Nanobody design against a Brevundimonas BLUF domain protein

The target is a BLUF domain-containing protein from an unclassified Brevundimonas, and the sequence shown may be only one domain of it.

Target sequence: MLYRLVIARELVGGIAPDGRAAAERLGEAMMDNRRDEISGVMLIHAGWLVQMIEGARVDVDRALRRMQADGQGDLHLLGDRPVIHRRATEPIRMCALTPHQVELALAGRALNALEPIELERLLCGEVRRQAA

Starting binder, a 124-residue nanobody: QVQLVESGGGSVQAGGSLRLSCAASGSISSFLTVAWFRQAPGKGREGVAVIDGGTYYADAVKGRFTISQDNAKNTLYLQMNSLKPEDTAMYYCAAVKIRLAGDLRFEPGLYDYWGQGTQVTVSS

Here is the predicted structure of the unmutated complex.
Amino acid sequence: MLYRLVIARELVGGIAPDGRAAAERLGEAMMDNRRDEISGVMLIHAGWLVQMIEGARVDVDRALRRMQADGQGDLHLLGDRPVIHRRATEPIRMCALTPHQVELALAGRALNALEPIELERLLCGEVRRQAA
Amino acid sequence: QVQLVESGGGSVQAGGSLRLSCAASGSISSFLTVAWFRQAPGKGREGVAVIDGGTYYADAVKGRFTISQDNAKNTLYLQMNSLKPEDTAMYYCAAVKIRLAGDLRFEPGLYDYWGQGTQVTVSS
């Protein structure tokens, strides 16, 4: 059975990490996810890193524990539910939305304040239709 | 390596009150989510009250139970008022170093640290 987790963390200093160390950490995470058959989507916005991951129960639990131990900020588990189909095909894909599109979807809320299903839709590039 | 130890359980008549305590051997403030669970005979563990930035309660105990935390004393409390026979259960303190949202707060499988429990018995 597949599970989808929605996870957030506040970045240290409120700034997206950049440079060699950040690239190495991302590469390691991609290798870990590929090995464990985890797929996912990541978004960095307004000092938050939000991601969804999909995989078998044991594998997503192991990934969650790796994130918990990596020292990159307090972990927020926002959603954890069984799913029938994957929404992501790559070990880690960056969310395609622009910062402006993300702010429109947030409507003044913090990323970690959205319902898990809203975050899944946002990460996969879905924005709410404006009310008429 | 944090150990949790509950105390304050006992027998009371319906309508009575009890206050449960959960002492932590290390810093309880190092946990992002702390909670009380309970287990009645023949049933699974169910969430009762949670602190995770805010306070959250199961519907069955709202308005009667109050969870609180004293970081200086490394202690989590559950004040239980207007007790009913259906509140009879073994009560457990639990904690985890992850913030939890929504219904996940009441999922026992997400908590890593547990006490041994304290019995609460409410008679008619």

The site comprises the target's H76–D80 strand, loop residues D74 and L75, and helical residues R57, L64, R65 and Q68. Nothing here was made or tested: all structures and binding effects are computed.

The binder starts out gripping mainly through CDR3. Its R99 forms backbone hydrogen bonds with target L75 and L77 and rests against H76, while its A101 bonds to the L77 backbone and touches L78. Binder L100, L104 and L110 gather around target L77, and binder I98 lies against L64, Q68 and L75. Each trial modifies the best design so far, called the parent sequence.

Trial 1. Were the binder to take on V34I in CDR1 and P108A in CDR3, the predicted result would be weaker binding. Neither original residue touches the target steadily, and the variant has no reliable pose, so contacts do not explain the loss.

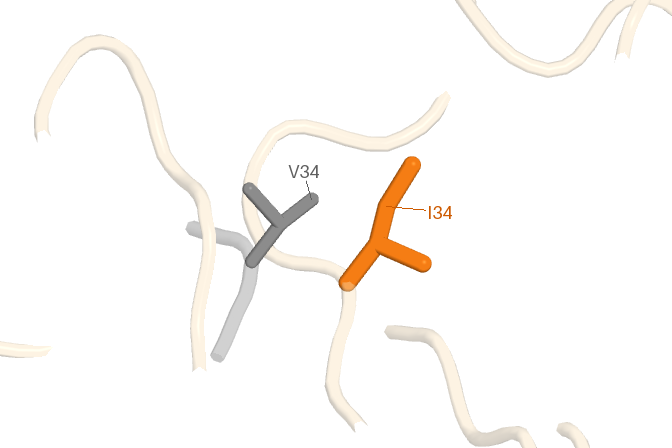
V34I, with no target residue near enough to draw; close-ups show old side chains in gray, new ones in orange and target residues in blue. Each close-up shows one of several predicted models, with close polar atoms joined by dashes; the text follows the consensus of the predictions, so the two can differ.

Trial 2. Per the model, L32P with A101S probably leaves affinity about unchanged. Proline in CDR1 gives up the leucine's contact with target D74, while serine keeps the alanine's backbone bond to L77 and packing against L78. The D74 contact may be dispensable. The parent sequence stays.

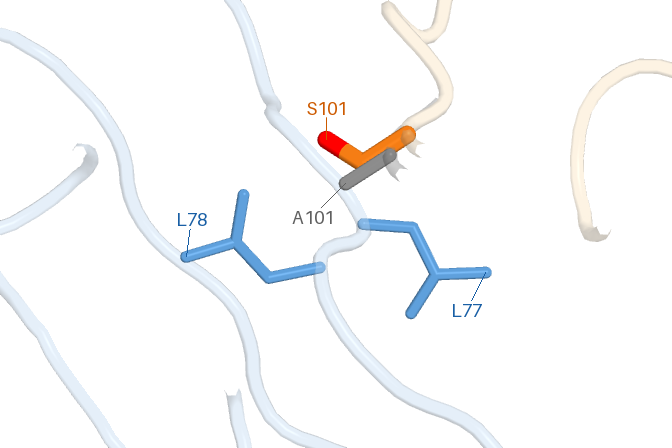
A101S beside target L77 and L78.

Trial 3. Carrying L100Y and A101I, the binder is predicted to interact far more weakly than the parent sequence. Both positions originally lie against the target strand, and the variant cannot be placed with confidence. Either larger side chain might crowd the backbone pairing.

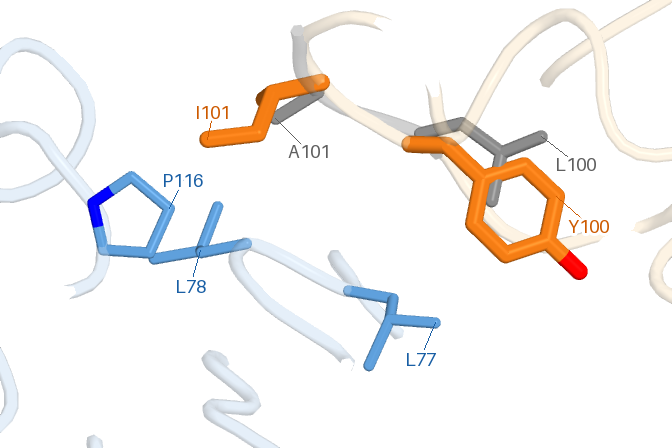
A101I and L100Y with target L77, L78 and P116.

Trial 4. It seems from the prediction that the I98L, L100D variant binds much less strongly than the parent sequence. No dependable pose emerges. Leucine reshapes the side chain that meets target L64, Q68 and L75, and aspartate brings a charge to a position that touched nonpolar L77. Either could be costly.

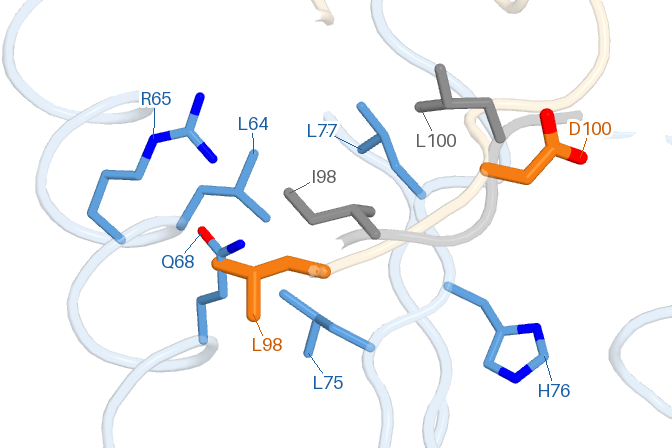
I98L and L100D, laid onto the parent's pose, near target L64, R65, Q68 and L75–L77.

Trial 5. Versus the parent sequence, L32F with L110A is predicted to bind far worse. The pose becomes uncertain. Phenylalanine adds bulk where the binder met target D74, and alanine removes most of a side chain that covered L77, plausibly thinning the hydrophobic cluster there.

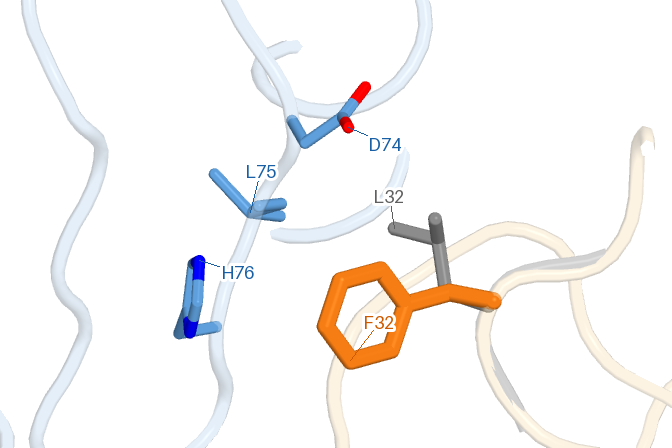
L32F, laid onto the parent's pose, near target D74, L75 and H76.

Trial 6. Were the binder to adopt V96N and K97R, a large loss of binding would be expected. At the base of CDR3, V96 makes no lasting target contact and K97 only grazes target Q68. The variant lacks a trustworthy pose, and these sparse contacts do not say why.

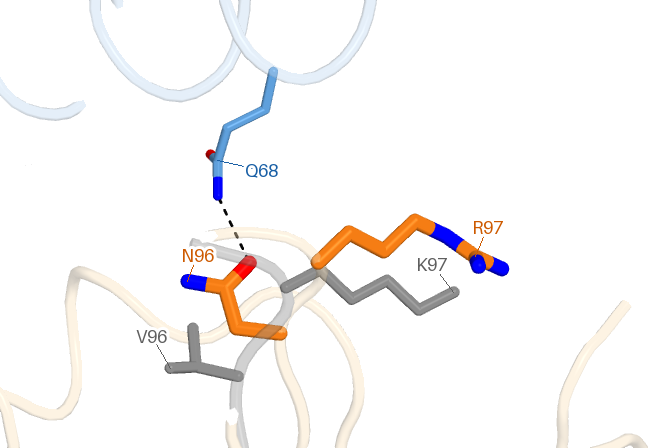
V96N and K97R near target Q68.

Trial 7. Per the model, A101S with E107R probably boosts affinity greatly. Serine preserves the contacts with target L77 and L78. Binder E107 had no steady partner, but arginine forms a salt bridge with target D80, despite lying near the like-charged R57. That bridge is a plausible source of the gain, though E107R is not tried alone. Both swaps enter the parent sequence.

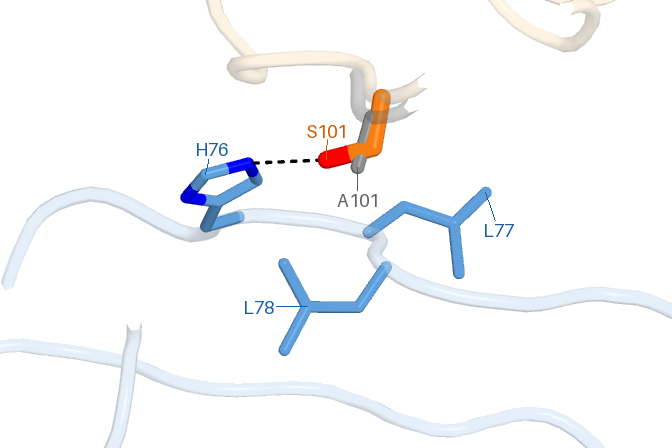
A101S beside target H76, L77 and L78.

Trial 8. Carrying S101G and L104V, the binder forms a much weaker computed interaction than the parent sequence. The pose shifts. Glycine loses the backbone bond to target L77 and only brushes L78, E115 and P116. Valine touches L77 and L78, where leucine spanned L77, G79 and D80. Added flexibility and shorter reach may both loosen the loop.

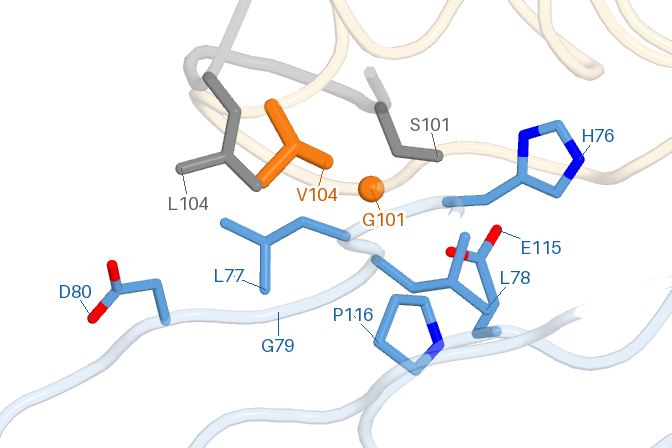
L104V and S101G with target H76–D80, E115 and P116.

Trial 9. It seems that V34I and P108A, tried on the current parent sequence, strengthen predicted binding. Neither position contacts the target steadily before or after, so any effect is presumably indirect, perhaps through loop shape. The same pair lost in trial 1, suggesting that its value depends on the surrounding sequence, which now has S101 and R107. Both swaps are kept.

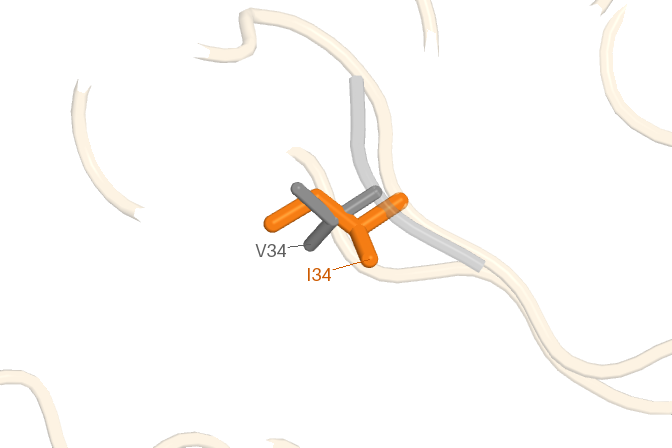
V34I, with no target residue close enough to appear.

Trial 10. Versus the parent sequence, I98Y with R99T binds far worse in the model. Tyrosine keeps target Q68 and L75 and reaches L77, but leaves L64. Threonine retains the backbone bonds and adds a hydrogen bond to H76. Elsewhere, a salt bridge between binder D112 and target R65 disappears. The lost contacts with the helix may outweigh the new ones along the strand.

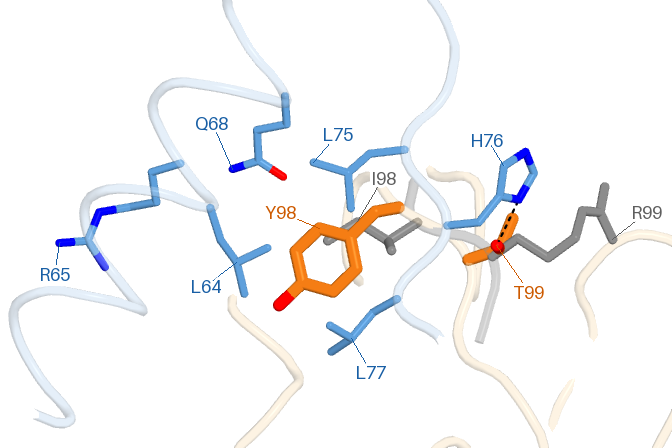
I98Y and R99T among target L64, R65, Q68 and L75–L77.

Trial 11. Were the binder to take on L100Y and L104Y, predicted binding would fall sharply. Both leucines touch target L77, and L104 also covers G79. With the tyrosines no pose is convincing, perhaps because broad rings fit poorly so close to the strand.

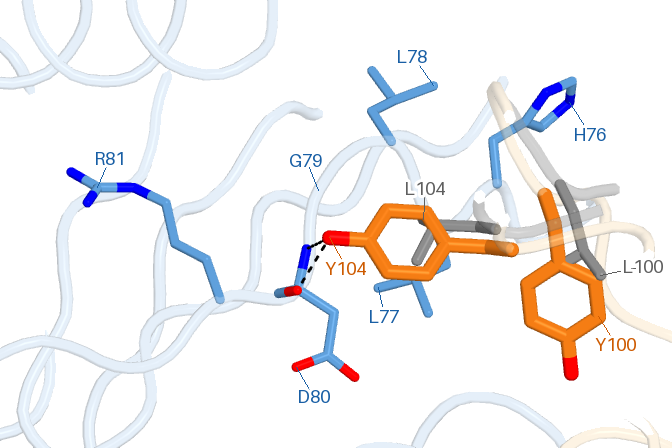
L104Y and L100Y along target H76–R81.

Trial 12. Per the model, L104F with D112I probably lowers affinity substantially. Phenylalanine enlarges the side chain over target L77 and G79, and isoleucine cannot replace the aspartate's salt bridge to R65. Without a reliable pose, either remains a possible cause.

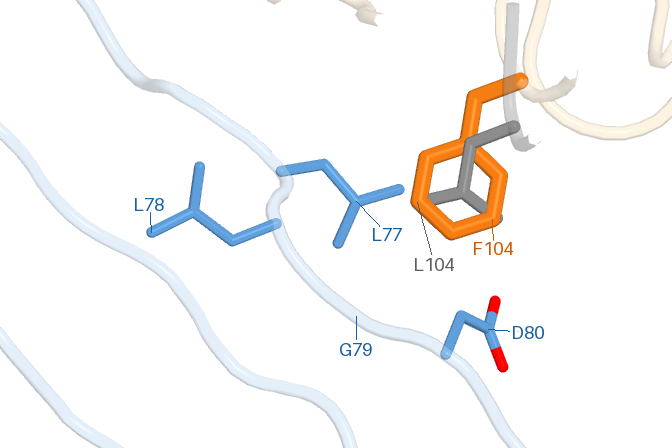
L104F beside target L77–D80.

Trial 13. Carrying L100R and L110M, the binder is expected to hold the target far more weakly than the parent sequence does. Its placement is unresolved. Both leucines lay against target L77, which likely gains little from a charged arginine and may fit a flexible methionine less snugly.

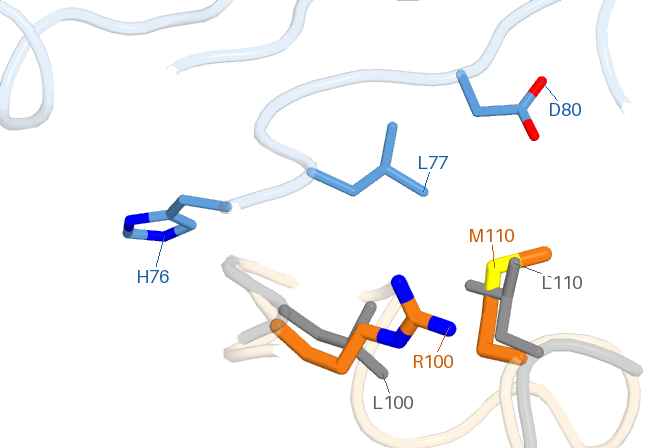
L100R and L110M, laid onto the parent's pose, near target H76, L77 and D80.

Trial 14. It seems that the L104F, D112H variant has much lower predicted affinity than the parent sequence. Again the pose is uncertain. Histidine is polar but lacks the negative charge that paired with target R65. As in trial 12, that loss cannot be separated from the ring at binder position 104.

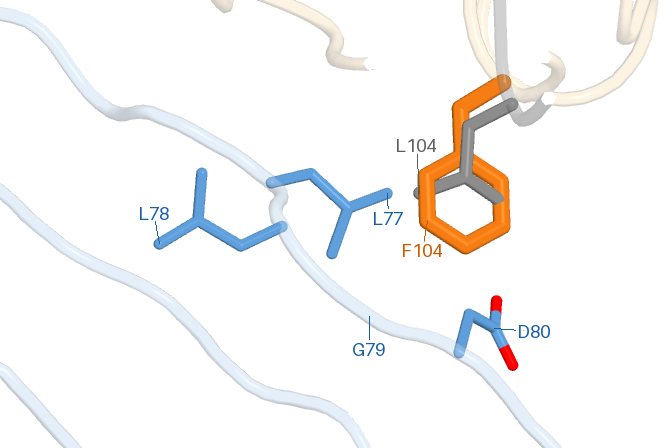
L104F near target L77, L78, G79 and D80.

Trial 15. Versus the parent sequence, L100I with S101N is computed to bind far worse. Asparagine keeps the serine's contacts, but isoleucine only skims target L77. Binder I98 also loses target L64, although binder L104 picks up D80. Branching next to the backbone at position 100, or extra bulk at 101, may unseat the loop.

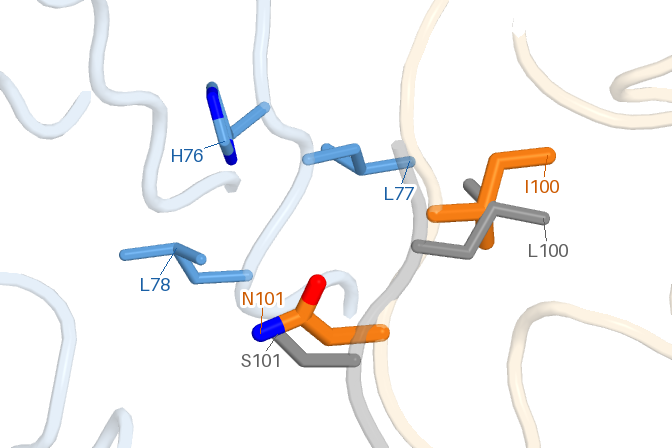
S101N and L100I with target H76, L77 and L78.

Trial 16. Were the binder to take on D52A and S101A, the result would be an improvement in predicted binding. Position 52, in CDR2, has no steady target contact in either form, and the restored A101 keeps the same contacts as serine. Binder I98 trades target L75 for L77, and binder L104 gains D80. This repacking may help, but neither swap can be credited alone. Both are kept.

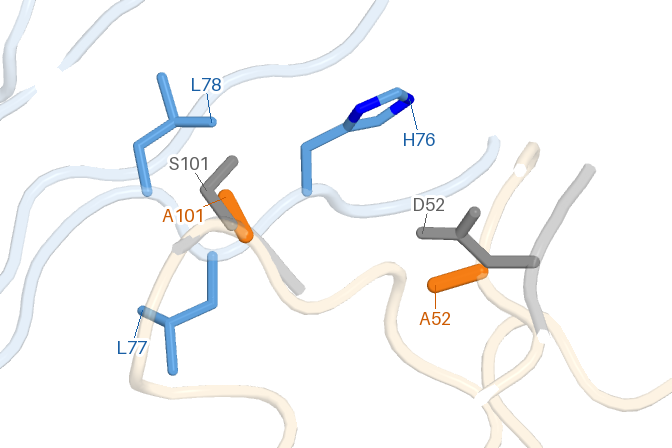
S101A and D52A, with target H76, L77 and L78.

The trial 16 design is the best overall. It differs from the start by V34I, D52A, E107R and P108A, has a confidently modelled interface, and is predicted to bind far better.

Final sequence: QVQLVESGGGSVQAGGSLRLSCAASGSISSFLTIAWFRQAPGKGREGVAVIAGGTYYADAVKGRFTISQDNAKNTLYLQMNSLKPEDTAMYYCAAVKIRLAGDLRFRAGLYDYWGQGTQVTVSS

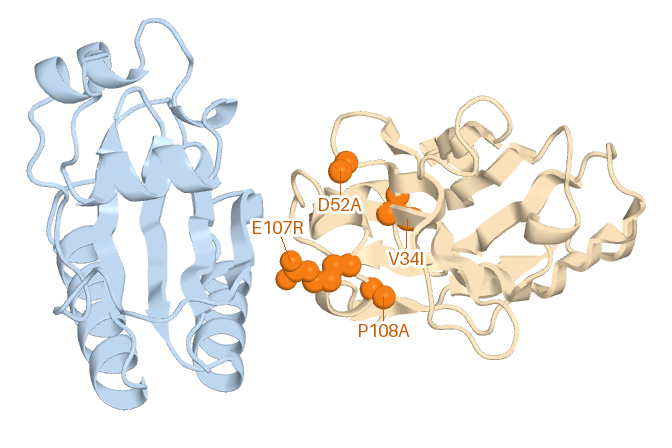
The final complex, with the target pale blue, the binder pale orange and side chains that differ from the start as orange spheres.

Against this target, the predictions favor a CDR3 that pairs its backbone with target L75 and L77 through binder positions 99 and 101, with a small alanine or serine at 101. Around that pairing they favor aliphatic side chains: leucines at 100, 104 and 110 enclosing target L77, and isoleucine at 98 reaching L64 and Q68. Complementary charges flank this core, with binder R107 facing target D80 and binder D112 facing target R65. Away from the interface, I34, A52 and A108 accompany the gains without an evident contact to explain them.

The predictions disfavor variants with aromatic rings at 98, 100 or 104, a charge at 100, glycine or larger residues at 101, shortened side chains at 104 or 110, or no acid at 112. Even conservative replacements in the hydrophobic cluster appear in losing designs. Because every swap came paired with another, these cautions rest on combinations rather than on isolated effects.